# A helical minibinder for a restriction-modification specificity protein

The target, a type I restriction modification DNA specificity domain-containing protein from the Bacteroidota/Chlorobiota group, offers a long helical surface where leucines and isoleucines lie among charged side chains. A binder has to cover those greasy groups while accommodating the charges beside them.

Target sequence: MPILNSISSIRTGVYLQPLVKGDARYLQIKDFNSRGEFTGGPVAEIQMETKLERHLLKQGDILFAAKGSKNFAAVISELAKPSVASSAFFVIRQSSGYLPEFLAWFINHPRTQNELKVEAKGSAMHSISIKALEALEVSLPDKKTQELIVMIDKLRSREKELSNELDEIKDSLIDTKIFSKIRQ

Starting binder: MTEEELKERMRKAVEEHKEVSEPLKKPLQELLDKLAEENPEADRSARQIVKISFEARQRENAIYEWLIKN

Predicted starting complex, target first:
Amino acid sequence: MPILNSISSIRTGVYLQPLVKGDARYLQIKDFNSRGEFTGGPVAEIQMETKLERHLLKQGDILFAAKGSKNFAAVISELAKPSVASSAFFVIRQSSGYLPEFLAWFINHPRTQNELKVEAKGSAMHSISIKALEALEVSLPDKKTQELIVMIDKLRSREKELSNELDEIKDSLIDTKIFSKIRQ
Amino acid sequence: MTEEELKERMRKAVEEHKEVSEPLKKPLQELLDKLAEENPEADRSARQIVKISFEARQRENAIYEWLIKN
Repeated sequence: MPILNSISSIRTGVYLQPLVKGDARYLQIKDFNSRGEFTGGPVAEIQMETKLERHLLKQGDILFAAKGSKNFAAVISELAKPSVASSAFFVIRQSSGYLPEFLAWFINHPRTQNELKVEAKGSAMHSISIKALEALEVSLPDKKTQELIVMIDKLRSREKELSNELDEIKDSLIDTKIFSKIRQ
Repeated sequence: MTEEELKERMRKAVEEHKEVSEPLKKPLQELLDKLAEENPEADRSARQIVKISFEARQRENAIYEWLIKN
């Protein structure tokens, strides 16, 4: 099993003072939910400078939220505007040809999360260090298996949301039918 | 929310659930086939779990369809 640092480059994001208006987005942890999905709310901006060009995000980069209580991985899938990540993130960029959505799934998996949290508790710091992330052992199957896992995860996640909604509606329907019968 | 509004919400959710569940079968079977090449003795249990899970989903959808009608 390769370690993450052998299949990716990992960099800390950059600390910048956000502006109301600028020519690039400044992505912060608050812009994502606990599953690593962009919330669609307003995003802070910054003014691009030549020295920031090395921090520009590319499609397929993964933002790992290293600080805070939620240590999610988020794949950068759209770049309508130049973007940089705040220093609360580690930016993972593949150097091997793995599927970024697979790596994000692997990192977000409860077993991986538990391993990362055990390593954090064993250190003087409770946050996840870049060295702990770099040393993460990655189960990296072939591309077809990666594609299958990502597809299954996406479909099962949506199915679970729908099952939960259906269960709530079912309970409401049963309550409504019982109440209507009593009031007759 | 009225009973009729709840039934309509349920009808829409059941339809989307079927649209999500049906495409899930093939990728799961393909993954199990690939994993069976590496661990044949685990394959029978995994296939049985997947089969039972889809059967359970079918029974749940029948319950929801009954509630919509009644």

The binder's first helix runs along the site, with support from its second. Residues numbered up to 70 are the binder's, and those above 140 are the target's. Each round is compared with the parent sequence, the best design so far. All structures and effects on binding are computed judgments of a modelled interface, not measurements.

## The later turns of the first helix

What follows from putting asparagine in place of Leu24 and methionine in place of Leu31? The variant ranks worse. Leu24 lies against the target's Ile152, Leu155 and Arg156, whereas asparagine gives up Ile152 and hydrogen-bonds to Glu159. Met31 also leaves Ile152, reaching Thr145 and Ile149. A polar amide may suit this greasy patch poorly, though either substitution could be responsible.

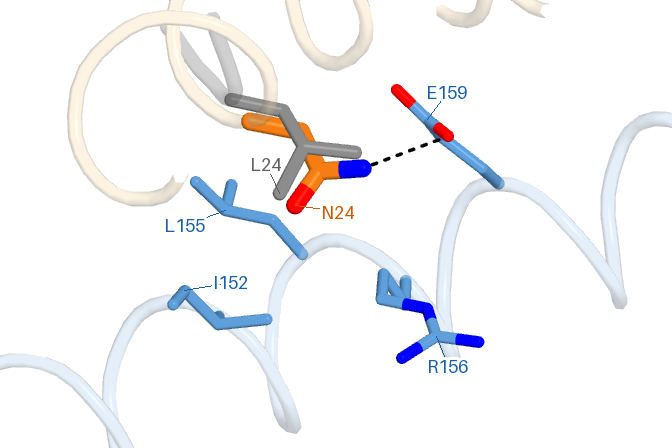
Asparagine in place of Leu24 near Ile152, Leu155, Arg156 and Glu159, with the old side chain gray, the new one orange and target residues blue. Here and below, any dashes link polar atoms that lie close in one sampled model; some don't hold up in repeat predictions, and the text doesn't count them.

How does tyrosine in place of Leu24 fare alongside glycine in place of Arg57, on the second helix? Predicted affinity decreases. Tyr24 misses Ile152, and glycine removes a salt bridge to the target's Glu159. Glycine also tends to destabilize helices, so there are several plausible costs.

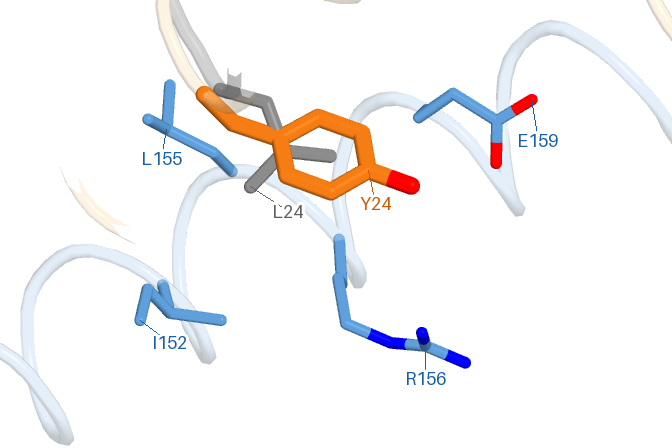
Tyrosine in place of Leu24, with target residues Ile152, Leu155, Arg156 and Glu159.

What about aspartate in place of Leu28 and isoleucine in place of Lys34? The pair is predicted to impair binding. Asp28 loses leucine's contact with Ile152. Ile34 only grazes Leu148, where lysine paired with the target's Asp142 and rested on Thr145. Each position probably loses suitable chemistry, one greasy and one charged.

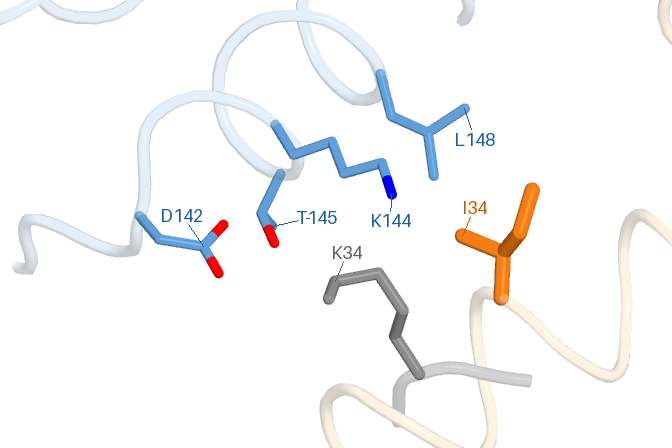
Isoleucine in place of Lys34, with target residues Asp142, Lys144, Thr145 and Leu148.

Does anything change with methionine in place of Leu24 and arginine in place of Glu30? The ranking is about the same. Met24 keeps Leu155 and Arg156 but not Ile152, while Arg30 stays on Leu148 without glutamate's salt bridge to Lys144. Neither lost contact appears essential, and flexible, nonpolar methionine seems a fair stand-in for leucine.

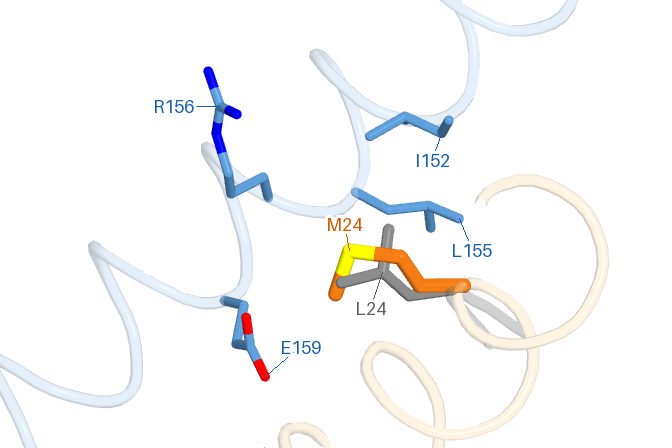
Methionine in place of Leu24, with target residues Ile152, Leu155, Arg156 and Glu159.

## The two ends and the middle of the interface

What is the effect of methionine in place of Leu6 and tyrosine in place of Leu67? Predicted affinity is essentially unchanged. Early in the first helix, Met6 trades the target's Ile169 for Thr176 and retains Ser172 and Leu173. On the second helix, Tyr67 leans on Lys170 as leucine does. The packing shifts but largely survives.

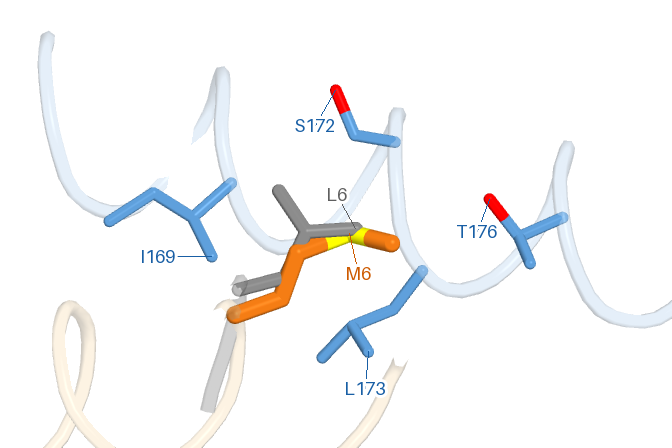
Methionine in place of Leu6, with target residues Ile169, Ser172, Leu173 and Thr176.

Where does serine in place of Leu24, with lysine in place of Glu30, leave the design? It comes out far behind in the prediction. No reliable bound arrangement emerges, so its contacts are unknown. Since a positive charge at position 30 is tolerated in round 4, small, polar serine is the likelier culprit.

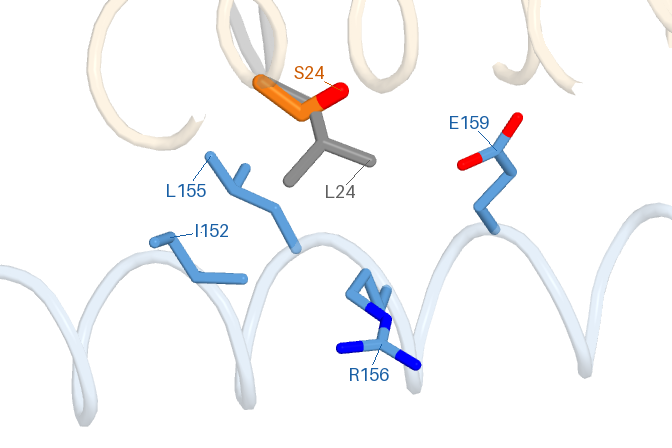
Serine in place of Leu24, with target residues Ile152, Leu155, Arg156 and Glu159.

How do leucine in place of Lys7 and phenylalanine in place of Leu24 perform? The variant ranks far worse, and the model cannot place it with confidence. In the parent sequence, Lys7 touches Leu173 and sits near the target's like-charged Lys177. Any relief from removing that charge is evidently insufficient. A rigid ring may fit position 24 badly, but its effect is not isolated.

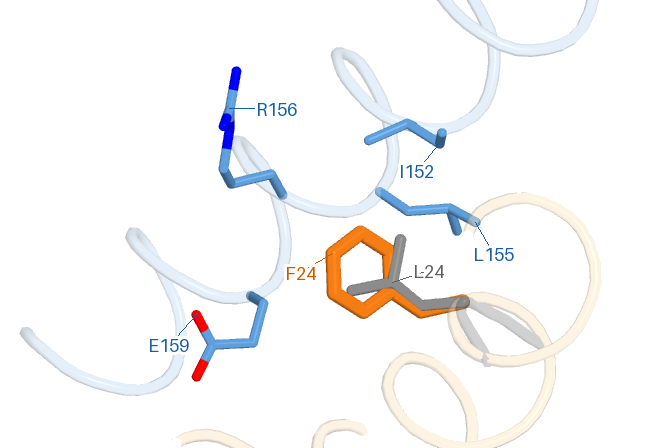
Phenylalanine in place of Leu24, with target residues Ile152, Leu155, Arg156 and Glu159.

What comes of isoleucine in place of Leu31 and lysine in place of Arg57? The prediction stays about level. Ile31 still covers Leu148 and Ile152, and Lys57 still forms the salt bridge with Glu159. Both substitutions preserve the original chemistry, which probably explains the tolerance.

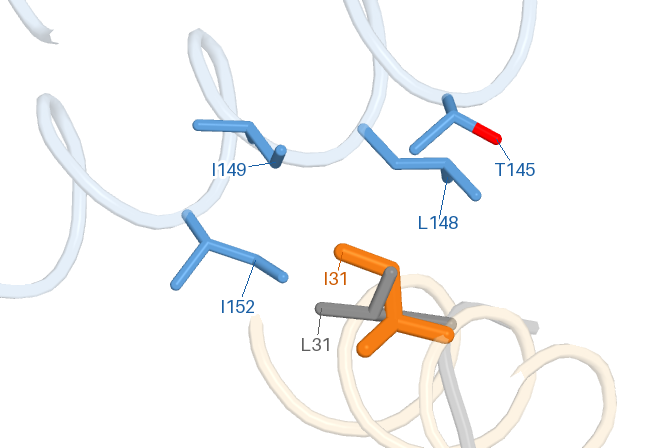
Isoleucine in place of Leu31, with target residues Thr145, Leu148, Ile149 and Ile152.

And valine in place of Leu6, with threonine in place of Arg57? This design is predicted to bind more weakly. The shorter Val6 holds Leu173 but falls short of Ile169 and Ser172. Thr57 merely brushes Glu159 and has no charge to offer it. Both positions plausibly need more reach.

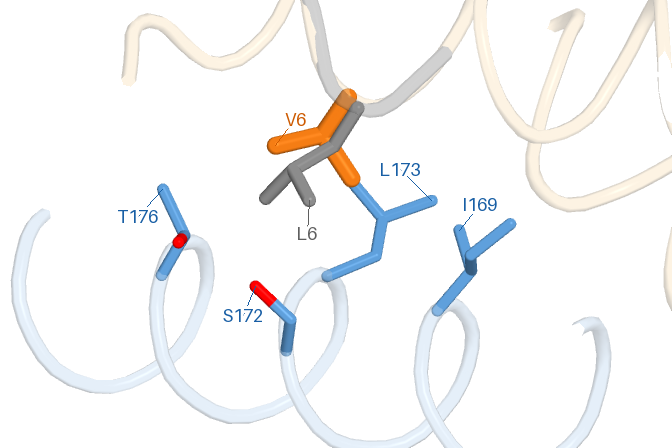
Valine in place of Leu6, with target residues Ile169, Ser172, Leu173 and Thr176.

What happens with serine in place of Val14 and methionine in place of Glu30? The design ranks roughly even with the parent sequence. Ser14 keeps only a faint touch on Leu166, and Met30 lies against Leu148. The salt bridge to Lys144 again looks dispensable, and position 14 seems to carry little load.

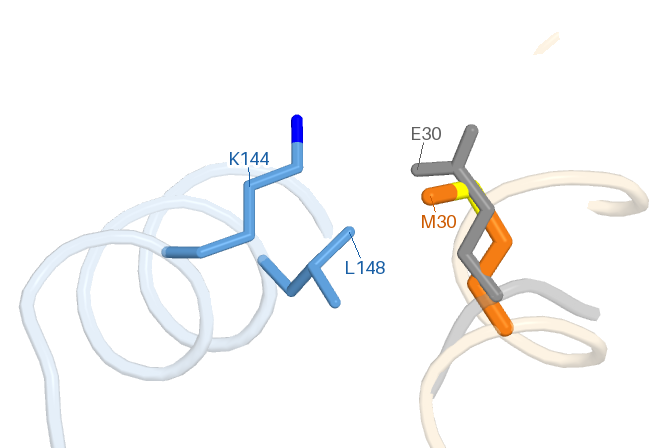
Methionine in place of Glu30, with target residues Lys144 and Leu148.

## The hydrophobic stripe and its charged borders

How does the interface respond to tryptophan in place of Met10 and alanine in place of Glu16? Predicted affinity decreases sharply. Trp10 gains Leu166 but loses Leu173, while the binder's Leu6 and Val14 slip off Ile169 and Leu166, respectively. Ala16 forfeits the salt bridge to Arg158. The bulky ring may crowd its neighbours, although the lost charge pair could matter as much.

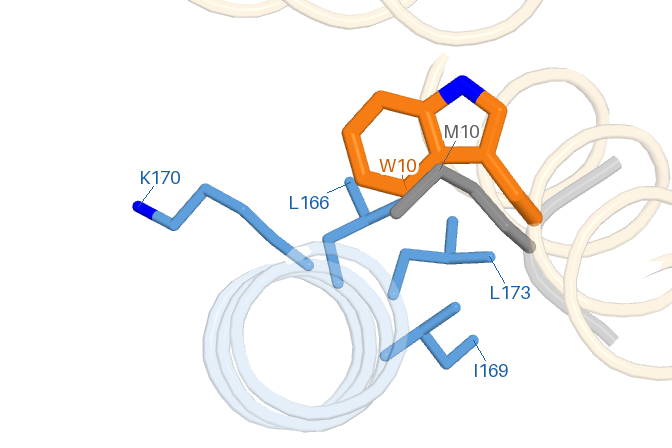
Tryptophan in place of Met10, with target residues Leu166, Ile169, Lys170 and Leu173.

What do phenylalanine in place of Leu6 and tyrosine in place of Leu24 bring? The variant comes out behind in the prediction. Both rings touch the same target residues as the leucines, so those contacts do not explain the result. Elsewhere, the binder's His17 switches its hydrogen bond from Ser163 to Glu159, and Ser21 loses its own to Glu159, perhaps reflecting altered seating.

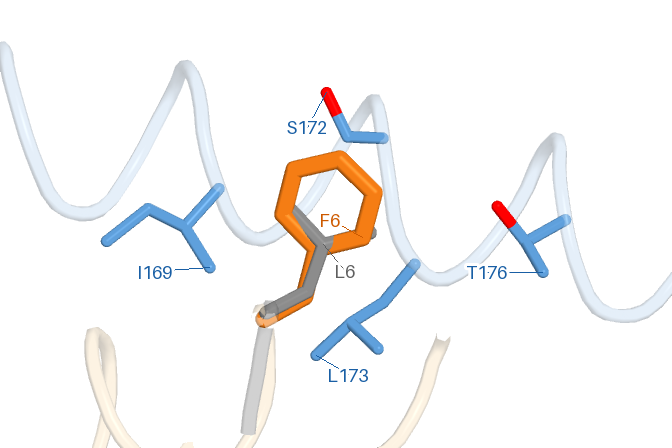
Phenylalanine in place of Leu6, with target residues Ile169, Ser172, Leu173 and Thr176.

What results from isoleucine in place of Lys7 and valine in place of Glu30? The design ranks worse. Packing against Leu173 and Leu148 persists, and the like-charge encounter with Lys177 disappears. The Lys144 salt bridge goes too, but rounds 4 and 10 tolerate that. The contacts offer no clear reason, though both new residues branch near the backbone, which can strain a helix.

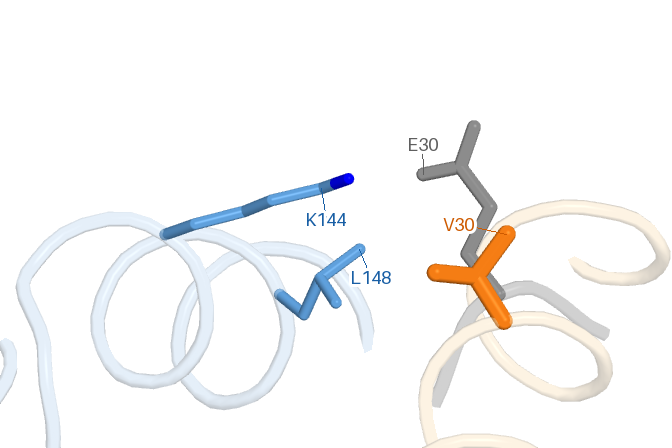
Valine in place of Glu30, with target residues Lys144 and Leu148.

How does asparagine in place of Ala13 do with glutamate in place of Lys34? The pair is predicted to impair binding greatly. Glu34 sets a negative charge beside the target's Asp142, turning attraction into likely repulsion. Asn13 brings a polar group against Leu162 and Leu166, and the binder's Arg9 loses its salt bridge to Glu165. Both ends may contribute.

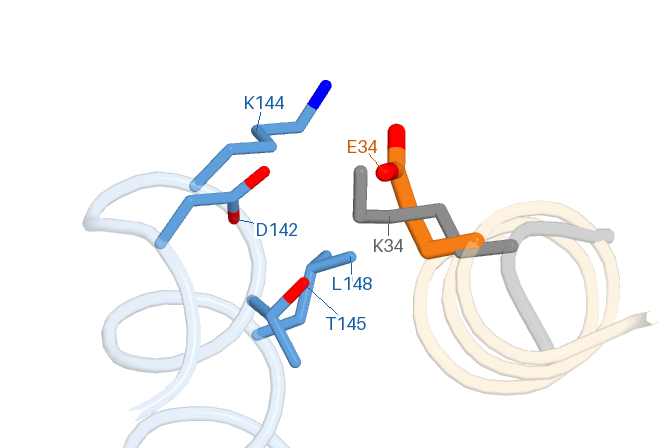
Glutamate in place of Lys34, with target residues Asp142, Lys144, Thr145 and Leu148.

## The contacts around target Leu166, Ile169 and Asp142

What follows from valine in place of Ala13 and histidine in place of Tyr64? Predicted affinity increases, and this variant becomes the parent sequence. Alanine reaches only Leu166, while Val13 also meets Leu162 and Glu165. On the second helix, His64 keeps Leu166 but releases Lys170. Fuller nonpolar packing at position 13 is a plausible cause, though the credit cannot be divided.

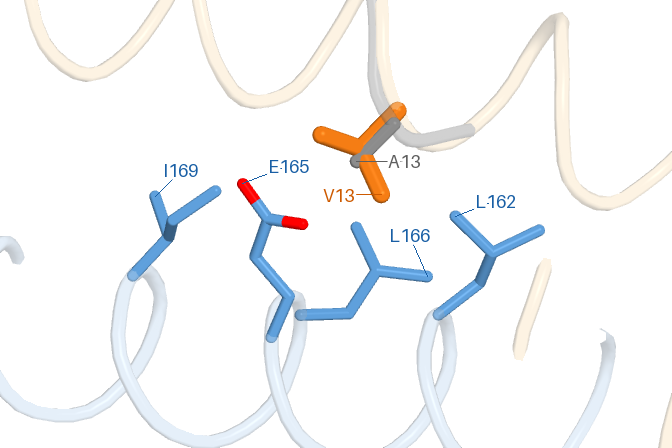
Valine in place of Ala13, with target residues Leu162, Glu165, Leu166 and Ile169.

What about tyrosine in place of Leu6 and glycine in place of Arg9? The variant ranks far worse than the new parent sequence, and its bound position is uncertain. Glycine cannot supply arginine's salt bridge to Glu165 or its packing on Ile169, and may loosen the helix. A ring at position 6 could add to the trouble.

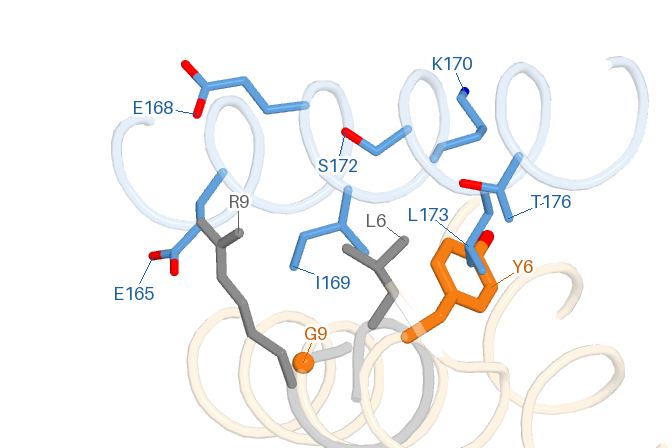
Tyrosine in place of Leu6 and glycine in place of Arg9, laid onto the earlier design's pose, with target residues Glu165, Ile169, Ser172 and Leu173 among those drawn.

How do valine in place of Leu31 and arginine in place of Lys34 fare? The design is predicted to bind more tightly, and both substitutions are kept. Val31 retains the parent sequence's contacts with Leu148, Ile149 and Ile152. Arg34 preserves the Asp142 salt bridge and adds a hydrogen bond to Thr145, which the binder's Leu35 now also touches. Arginine's richer hydrogen bonding may help, as may a closer fit around the smaller valine.

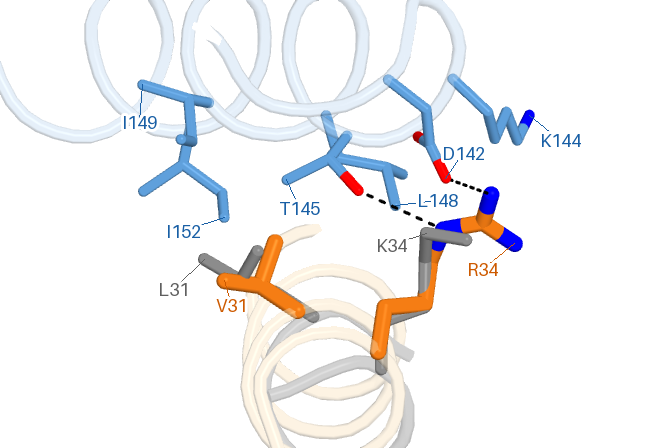
Arginine in place of Lys34 and valine in place of Leu31, with target residues Asp142, Lys144, Thr145, Leu148, Ile149 and Ile152.

## The interface as a whole

The best design carries Val13, Val31, Arg34 and His64. It ranks far better than the starting binder, and its modelled interface is confident.

Final binder: MTEEELKERMRKVVEEHKEVSEPLKKPLQEVLDRLAEENPEADRSARQIVKISFEARQRENAIHEWLIKN

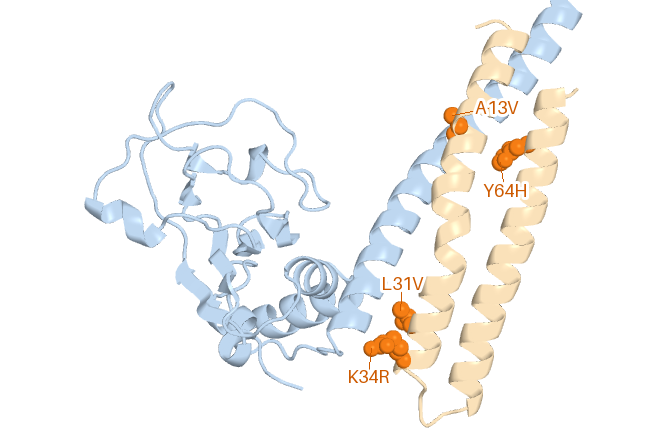
The whole final complex, with the target pale blue, the binder pale orange and side chains that differ from the start as orange spheres.

The predictions favor an aliphatic stripe on the binder that follows the target from Leu148 to Leu173. That means leucine or methionine at positions 6 and 24, methionine at 10, valine at 13, leucine at 28 and a branched hydrophobic residue at 31, with valine there in the best design. Since substitutions come in pairs, each preference remains an inference.

Around the stripe, the predictions favor complementary charges: arginine at 34 facing the target's Asp142, arginine or lysine at 57 facing Glu159, and the retained Arg9 and Glu16 facing Glu165 and Arg158. Positions 14, 30 and 67 allow some variety, and histidine suits 64 in the best design.

They weigh against aromatic rings at 6, 10 and 24, small polar residues at 24, acids at 28 and 34, hydrophobic replacements for Lys7, and short side chains that abandon the salt bridges at 9, 16, 34 and 57.